Scientist: The target is a PAS domain-containing protein from Lactobacillus delbrueckii: MEVEQAEEKARPALTDSFIEFAEGSLSYEQLSAVLDLLTLDLVFVDKDDVIRYFGGSCGFYPHSKNDLSMNLFSIHMPKSVSKVKAIVDDLRSGRKDKHAFWFEVRGRFVYIQYLAVRNKAGEYLGVLEVLQDITDLRALQGKKKEL

The starting nanobody, numbered sequentially along its chain, is: QVQLVESGGGPVEAGGSLRLSCAASGRINDDYVMAWFRQAPGKEREFLSVLILFLDRFSIADSVKGRFTMSRDPAKITVYLQMNGLKPEDTAVYYCAATNDYPFRDVFEASGYNDWGQGTQVTVSS

Predicted structure:
């Protein structure tokens, strides 16, 4: 075996693979870096209500790897479980494509969305939760079009 | 300006149960994250559980999942740690901790917390 082939195969294929989208492509490394730069917290929960992914950089929803692969309802206090189930039921059924909530915490204005995720065939894939700190956005005035 | 007082520790036989309480007072509110840690003799503080009060969501360390559960009093800022199936290796000082520092990325480490209780001793005999 040539040394060049061994060296090429020693690196993870993930960094050299591309993911095709309808409007472009990204490597796994590019996709990971772009998602990590979003100024929001992401949680993806699959169609079986299992937590699969955390992303973003907002920092309002601290997560650990311990929560991955857990049932979504099992990480909520009992009094909140019925509300979360109702949100998921609405999204799964298609009665709504979105739920939104907002409140203040430590002077920051938090905006939370729960979004139904569906494939092109309309099949339910799960829920994307998006948390944003929109405090600074709410304070913007006028316009800024120059550097 | 936040005071945390743990209670409910003590001696217990293996297989037994205890419920720890952490009463919070001072300038504490639902903006806080509250956690339980423990420290066995000669060891560093170990994360056990965290409650994000404003989201009503919690996480439990894998080492104690299924035996320990976290809860809160809906009327006041008091959190509980229910400990079942206790083992001699659970012997430690148990601490309550709190923070409202944004962003909350270090809540699974002791360094992420500004406010600590004095601790309550749990001793599990064989």
């Amino acid at each position: 075996m040539e040394v060049e082939q061994a060296e090429e195969k020693a690196r993870p294929a993930l960094t050299d693979s591309f993911i095709e989208f309808a409007e472009g492509s990204l490597s796994y490394e590019q996709l990971s870096a772009v998602l990590d730069l979003l100024t929001l917290d992401l949680v993806f929960v699959d169609k079986d209500d299992v937590i699969r992914y955390f992303g973003g950089s907002c920092g309002f929803y601290p997560h650990s790897k311990n929560d991955l692969s857990m049932n979504l309802f099992s990480i909520h206090m009992p009094k909140s479980v019925s509300k979360v189930k109702a949100i998921v039921d609405d999204l799964r059924s298609g009665r709504k494509d979105k739920h939104a909530f907002w409140f203040e915490v430590r002077g920051r204005f938090v905006y939370i969305q729960y979004l139904a995720v569906r494939n092109k065939a309309g099949e339910y894939l799960g829920v994307l939760e998006v948390l944003q700190d929109i405090t600074d956005l709410r304070a913007l005035q006028g316009k800024k079009k120059e550097l | 300006q936040v005071q945390l007082v743990e209670s409910g520790g003590g001696p217990v036989e293996a297989g037994g149960s205890l419920r720890l309480s952490c009463a919070a007072s001072g300038r504490i509110n639902d903006d806080y994250v509250m956690a339980w840690f423990r420290q066995a003799p000669g060891k560093e503080r170990e994360f056990l559980s965290v409650l994000i009060l404003f989201l009503d969501r919690f996480s439990i360390a894998d080492s104690v999942k299924g035996r320990f559960t976290m809860s809160r009093d809906p009327a006041k800022i008091t959190v509980y740690l229910q400990m079942n199936g206790l083992k001699p290796e659970d012997t430690a000082v148990y601490y309550c901790a709190a923070t409202n520092d944004y962003p909350f990325r270090d809540v699974f480490e002791a360094s992420g917390y500004n406010d600590w209780g004095q601790g309550t001793q749990v001793t599990v005999s064989s």

Colleague: The structures and the effects of edits are all computational predictions, not measurements.

Scientist: Weaker or stronger: the binder with phenylalanine 108 to isoleucine, in CDR3?

Colleague: Weaker, by prediction. The ring lies against the target's Pro62, His63 and Ser64, whereas isoleucine shifts to Ser64 and Lys65. A flat aromatic face probably covers that loop better than a short, branched chain.

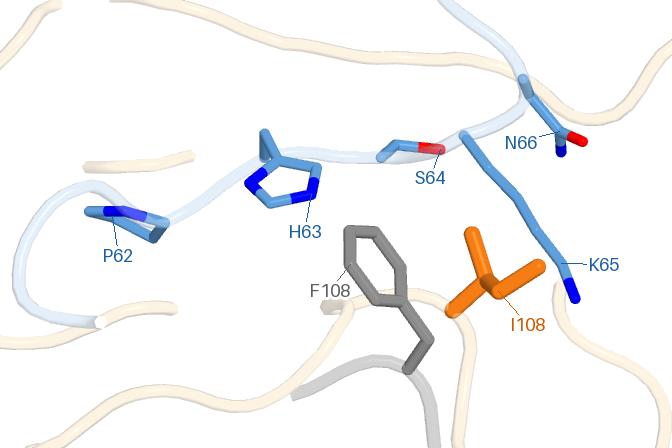
Phenylalanine 108 to isoleucine, with the old side chain gray, the new one orange, and target residues Pro62 to Asn66 blue. These views use one predicted model apiece and draw its polar contacts as dashes; the text goes by what most predictions agree on, which may be fewer bonds.

Scientist: What do arginine 57 to glycine in CDR2 and arginine 105 to lysine in CDR3 do to complex formation?

Colleague: It is predicted to be strongly disfavoured, with no reliable bound arrangement. Binder Arg105 only grazes the target, but Arg57 rests on target Tyr61 and His76, hydrogen-bonds to His76 and Tyr114, and pairs with Glu129. Glycine can replace none of that, which makes it the likelier cause, though the edits aren't separated.

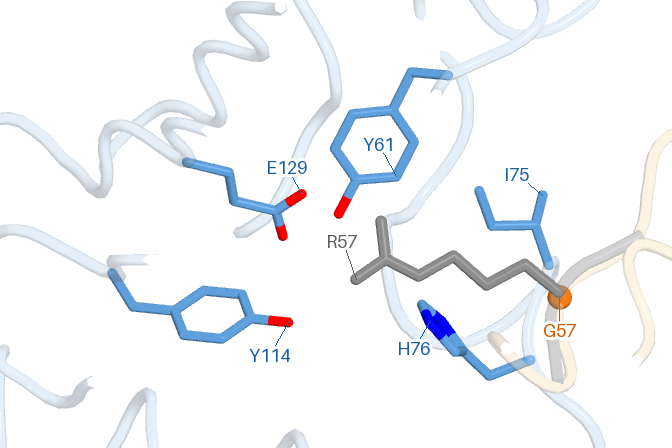
Arginine 57 to glycine, with target Tyr61, His76, Tyr114 and Glu129.

Scientist: Would leucine 53 to alanine with phenylalanine 58 to isoleucine, both in CDR2, bind any differently from the parent?

Colleague: Yes, more weakly in the model. Neither residue at binder position 53 makes lasting contact. Isoleucine 58 keeps the backbone hydrogen bond to target Ile75 and the packing on Met77, but loses the ring's packing on Ile75 and His76. Either edit could be responsible.

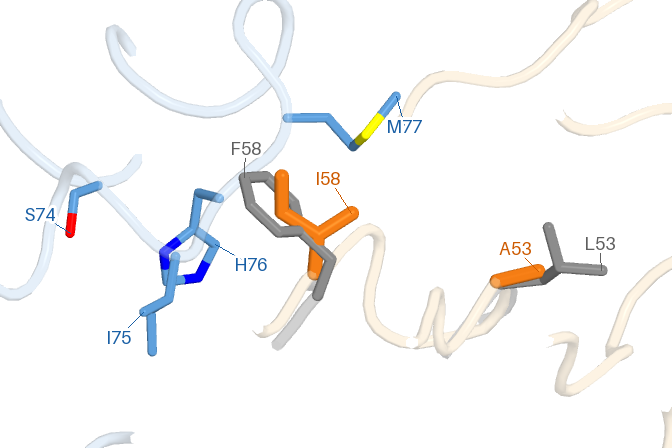
Phenylalanine 58 to isoleucine and leucine 53 to alanine, with target Ser74 to Met77.

Scientist: Do proline 103 to leucine and arginine 105 to isoleucine, in CDR3, improve, impair or maintain binding?

Colleague: They are predicted to impair it severely, and the model finds no convincing complex. Binder Pro103 sits against target Gly59, while Arg105 merely brushes Ser57. Proline restricts the backbone, so replacing it may unsettle the loop, but the other edit could contribute.

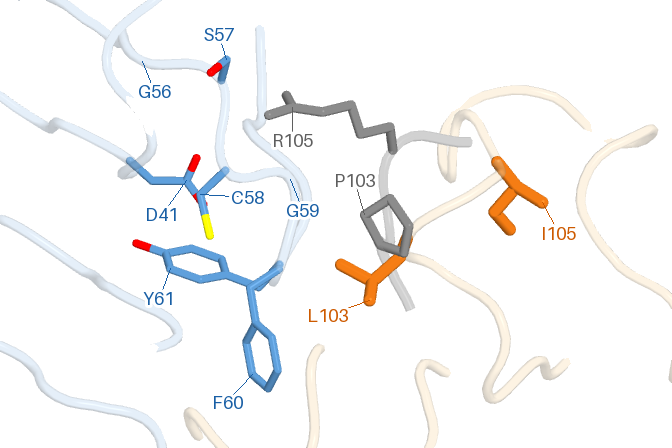
Proline 103 to leucine and arginine 105 to isoleucine, with target Asp41 and Gly56 to Tyr61.

Scientist: Would you keep or drop asparagine 100 to arginine, in CDR3?

Colleague: Either way; predicted binding hardly shifts, so the parent stays. Arginine loses asparagine's packing on target Arg106 and brings like charges together. The backbone hydrogen bond to Arg106 survives, which may explain the tolerance.

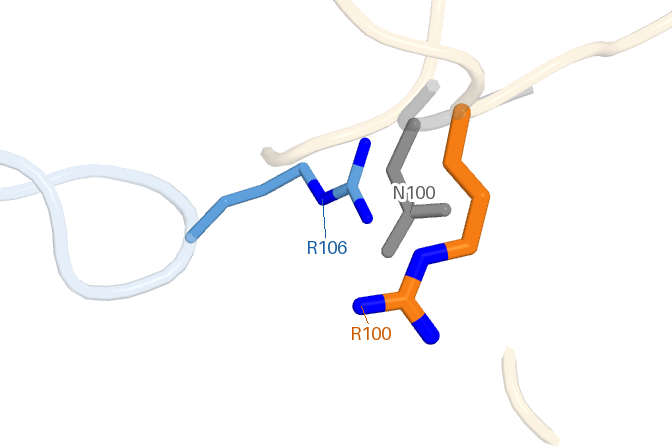
Asparagine 100 to arginine, with target Arg106.

Scientist: Will the target be bound less tightly after serine 59 to tyrosine, in CDR2?

Colleague: Yes, less tightly, the model says. Serine's hydrogen bond to target Asp67 gives way to packing on Pro62, Asp67 and Ile75. Binder Asp56 also loses its salt bridge to target Lys79. A small hydroxyl side chain seems to suit this spot better than a bulky ring.

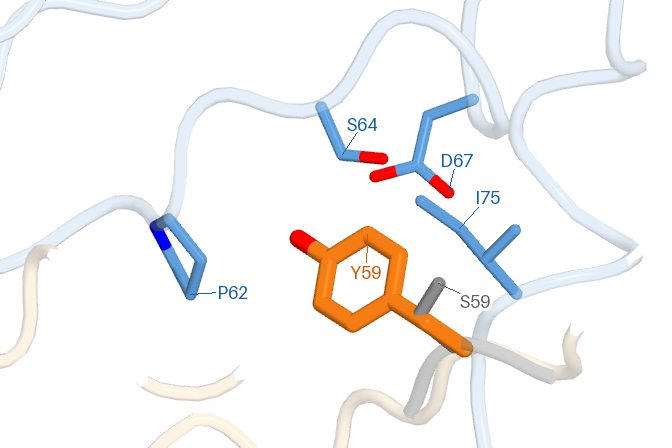
Serine 59 to tyrosine, with target Pro62, Ser64, Asp67 and Ile75.

Scientist: Weaker or stronger: arginine 57 to isoleucine in CDR2, with phenylalanine 104 to leucine in CDR3?

Colleague: Predicted stronger, and this variant becomes the parent. Isoleucine gives up arginine's hydrogen bonds and salt bridge, but packs on target Tyr61, Ile75 and His76. Leucine keeps the backbone bond to target Gly59 and the packing on Pro62, with less against Phe60. Nonpolar packing at 57 may spare the cost of burying a charge, though the gain belongs to the pair.

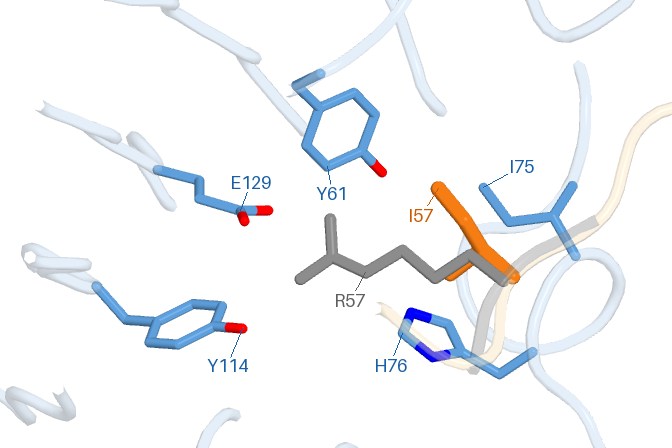
Arginine 57 to isoleucine, with target Tyr61, Ile75, His76, Tyr114 and Glu129.

Scientist: How does phenylalanine 58 to isoleucine, alone on this parent, affect complex formation?

Colleague: It is predicted to be favoured, so the edit carries forward. Again the backbone bond to target Ile75 and the Met77 contact remain while the ring's other packing goes, and binder Leu104 now touches target Gly59. That doesn't clearly explain the gain. The earlier loss could reflect alanine 53 or the different parent.

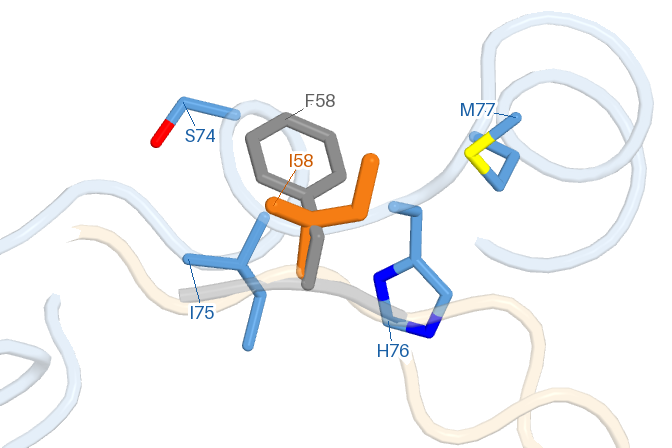
Phenylalanine 58 to isoleucine, with target Ser74 to Met77.

Scientist: Would leucine 104 to isoleucine with phenylalanine 108 to tyrosine, in CDR3, bind any differently?

Colleague: Yes, far more weakly by prediction. Isoleucine keeps the backbone bond to target Gly59 but trades packing there for Arg106. Tyrosine hydrogen-bonds to target Ser64 while leaving Pro62 and His63. Several binder backbone bonds to Arg106 appear, so the loops may be rearranging at a net cost.

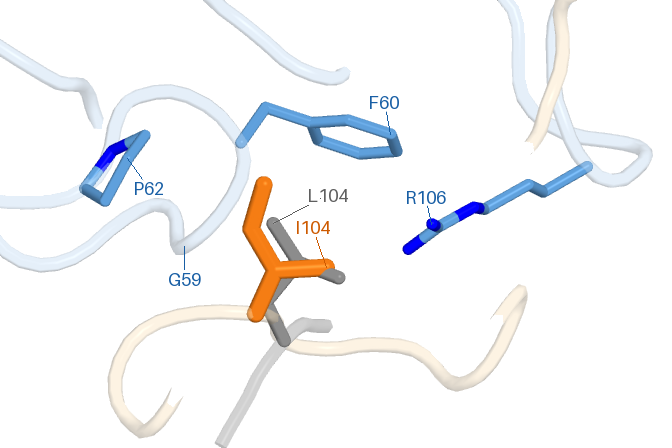
Leucine 104 to isoleucine, with target Gly59, Phe60, Pro62 and Arg106.

Scientist: What is your estimate for proline 103 to valine, in CDR3?

Colleague: It likely impairs binding badly, as no dependable complex is predicted. This time the proline is changed alone. Valine is similar in size and also nonpolar, so the ring's backbone constraint is probably what seats the loop against target Gly59.

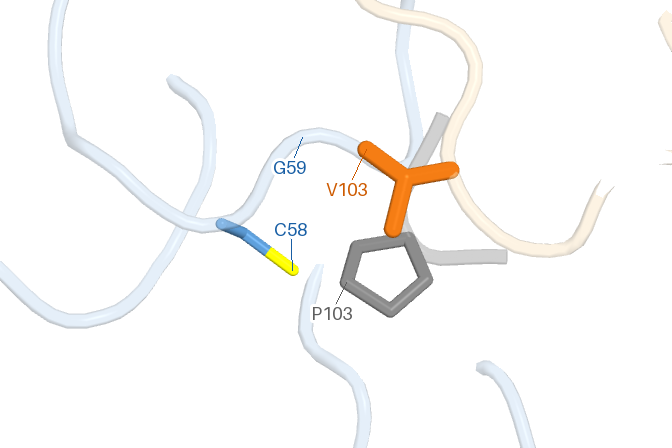
Proline 103 to valine, with target Cys58 and Gly59.

Scientist: Keep or drop the variant reverting isoleucine 57 to arginine and leucine 104 to phenylalanine?

Colleague: Drop it; predicted binding suffers greatly. Arginine regains its polar network, including the salt bridge to target Glu129, but lacks the Ile75 packing. Phenylalanine only skims target Gly59 and Phe60, losing the backbone bond and the Pro62 contact. The aliphatic pair again appears to fit better.

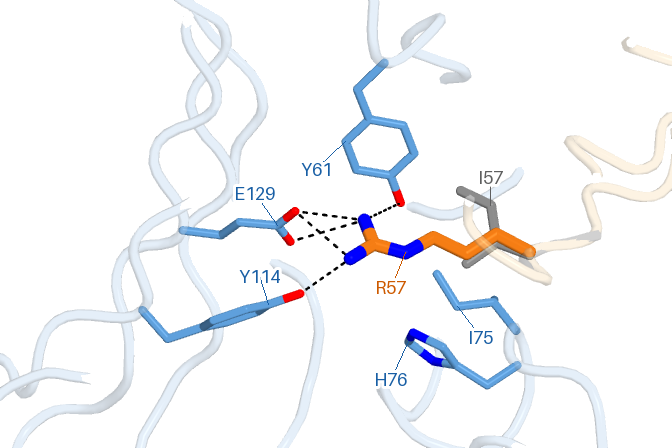
Isoleucine 57 to arginine, with target Tyr61, Ile75, His76, Tyr114 and Glu129.

Scientist: Is the target bound less tightly after phenylalanine 54 to tyrosine and aspartate 56 to glutamate, in CDR2?

Colleague: No, more tightly in the prediction, making this the new parent. Tyrosine keeps the packing on target Phe60, Phe103 and Val105 and adds a hydrogen bond to Phe60's backbone. The longer glutamate moves its salt bridge from target Lys79 to Lys83, touches Ser80, and gains a backbone bond to His76 while holding Met77. Either or both may help.

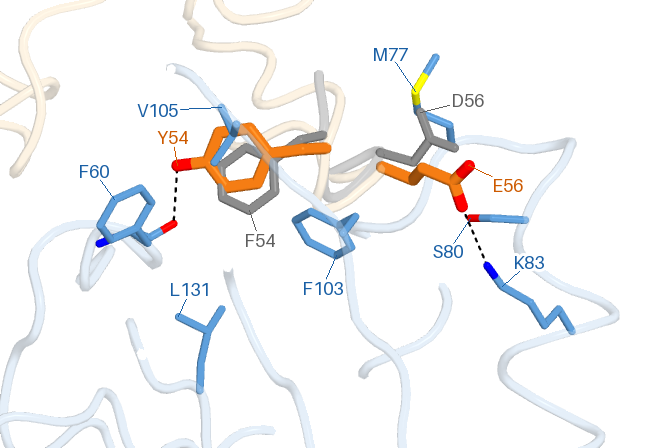
Aspartate 56 to glutamate and phenylalanine 54 to tyrosine, with target Phe60, Met77, Ser80, Lys83, Phe103 and Val105.

Scientist: Weaker or stronger: asparagine 100 to alanine with tyrosine 102 to glutamate, in CDR3?

Colleague: Neither, by prediction, so the parent stands. Alanine loses asparagine's hydrogen bonds to target Arg106. Glutamate forms a salt bridge to that arginine, but gives up tyrosine's Val105 packing and approaches the like-charged Asp133. Binder Pro103 and Leu104 also leave target Gly59. Gains and losses plausibly cancel.

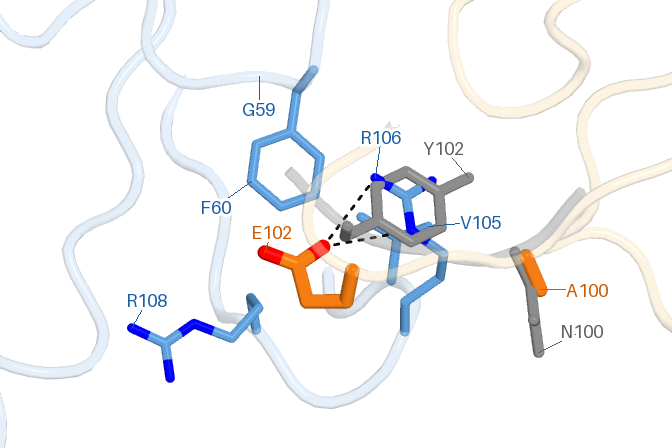
Tyrosine 102 to glutamate and asparagine 100 to alanine, with target Gly59, Phe60, Val105, Arg106 and Arg108.

Scientist: What happens to complex formation with aspartate 31 to glutamate in CDR1 and phenylalanine 108 to serine in CDR3?

Colleague: It is predicted to be heavily disfavoured. Glutamate keeps the hydrogen bond to target Arg106's backbone but loses Val105. Serine leaves target Pro62 and His63 and scarcely reaches Ser64, and the binder framework's bonds to Asn66 disappear. Losing the ring is a plausible cause, though it isn't isolated here.

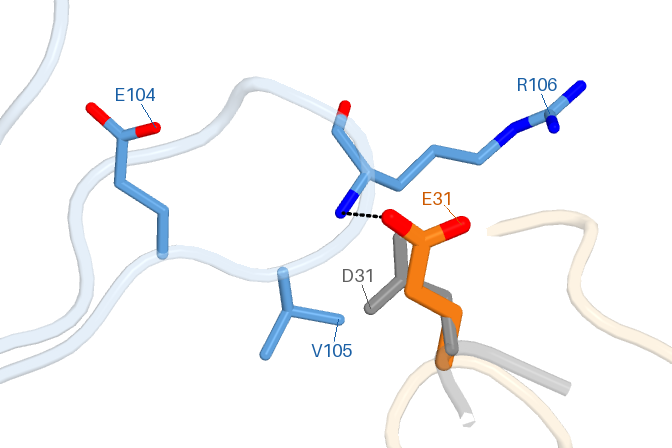
Aspartate 31 to glutamate, with target Glu104, Val105 and Arg106.

Scientist: Would isoleucine 57 to valine in CDR2, with asparagine 100 to serine in CDR3, change binding?

Colleague: Yes, it is modelled as weaker. Valine still touches target Ile75 and His76 but falls short of Tyr61, and binder Glu56 loses its bridge to target Lys83. Serine still contacts target Arg106, without the backbone bond. Position 100 tolerates other substitutions, so valine is the likelier cause.

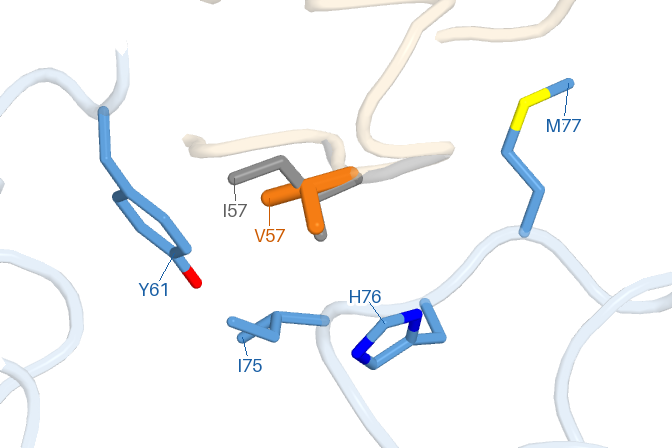
Isoleucine 57 to valine, with target Tyr61, Ile75, His76 and Met77.

Scientist: Does aspartate 31 to tyrosine, in CDR1, improve, impair or maintain binding?

Colleague: It is expected to impair it sharply. Aspartate touches target Val105 and Arg106 and hydrogen-bonds to the latter's backbone. Tyrosine holds no lasting contact, and binder Tyr32 takes over the packing. The large ring probably can't fit there and displaces the loop.

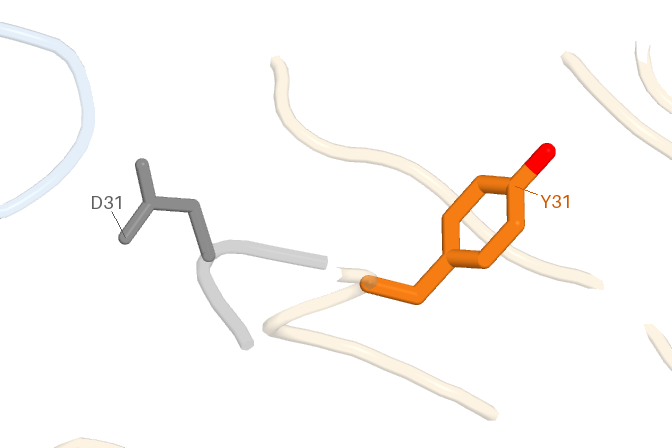
Aspartate 31 to tyrosine, with the old binder overlaid on the new pose and no target residue near enough to draw.

Scientist: Which design is best overall?

Colleague: The one carrying phenylalanine 54 to tyrosine, aspartate 56 to glutamate, arginine 57 to isoleucine, phenylalanine 58 to isoleucine and phenylalanine 104 to leucine. It is predicted to bind far better than the start, with a confidently modelled interface: QVQLVESGGGPVEAGGSLRLSCAASGRINDDYVMAWFRQAPGKEREFLSVLILYLEIISIADSVKGRFTMSRDPAKITVYLQMNGLKPEDTAVYYCAATNDYPLRDVFEASGYNDWGQGTQVTVSS

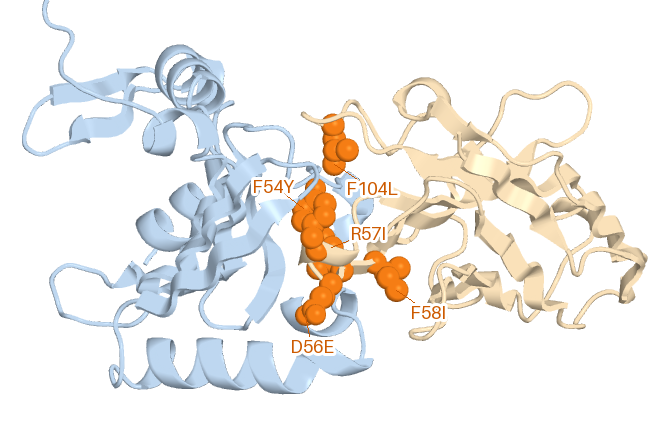
The whole final complex, with the target pale blue, the binder pale orange, and side chains that differ from the start as orange spheres.

Scientist: So what does this target want from a binder?

Colleague: The predictions favour nonpolar packing around backbone hydrogen bonds. In CDR2, that means Ile57 against target Tyr61, Ile75 and His76, Ile58 against Met77, and Tyr54 against Phe60, Phe103 and Val105. Binder Glu56 reaches target Lys83, and a small, polar Ser59 meets Asp67. In CDR3, they favour a rigid Pro103 and Leu104 at target Gly59, with Phe108 covering Pro62 to Ser64. Binder Asp31 in CDR1 holds target Val105 and Arg106, while position 100 is more forgiving. Several of these preferences rest on paired edits.

They disfavour replacing the binder's Pro103 or Phe108, shortening Ile57, and putting bulky rings at 31 or 59. An extra salt bridge or hydrogen bond is no guarantee of better predicted binding when packing is lost with it.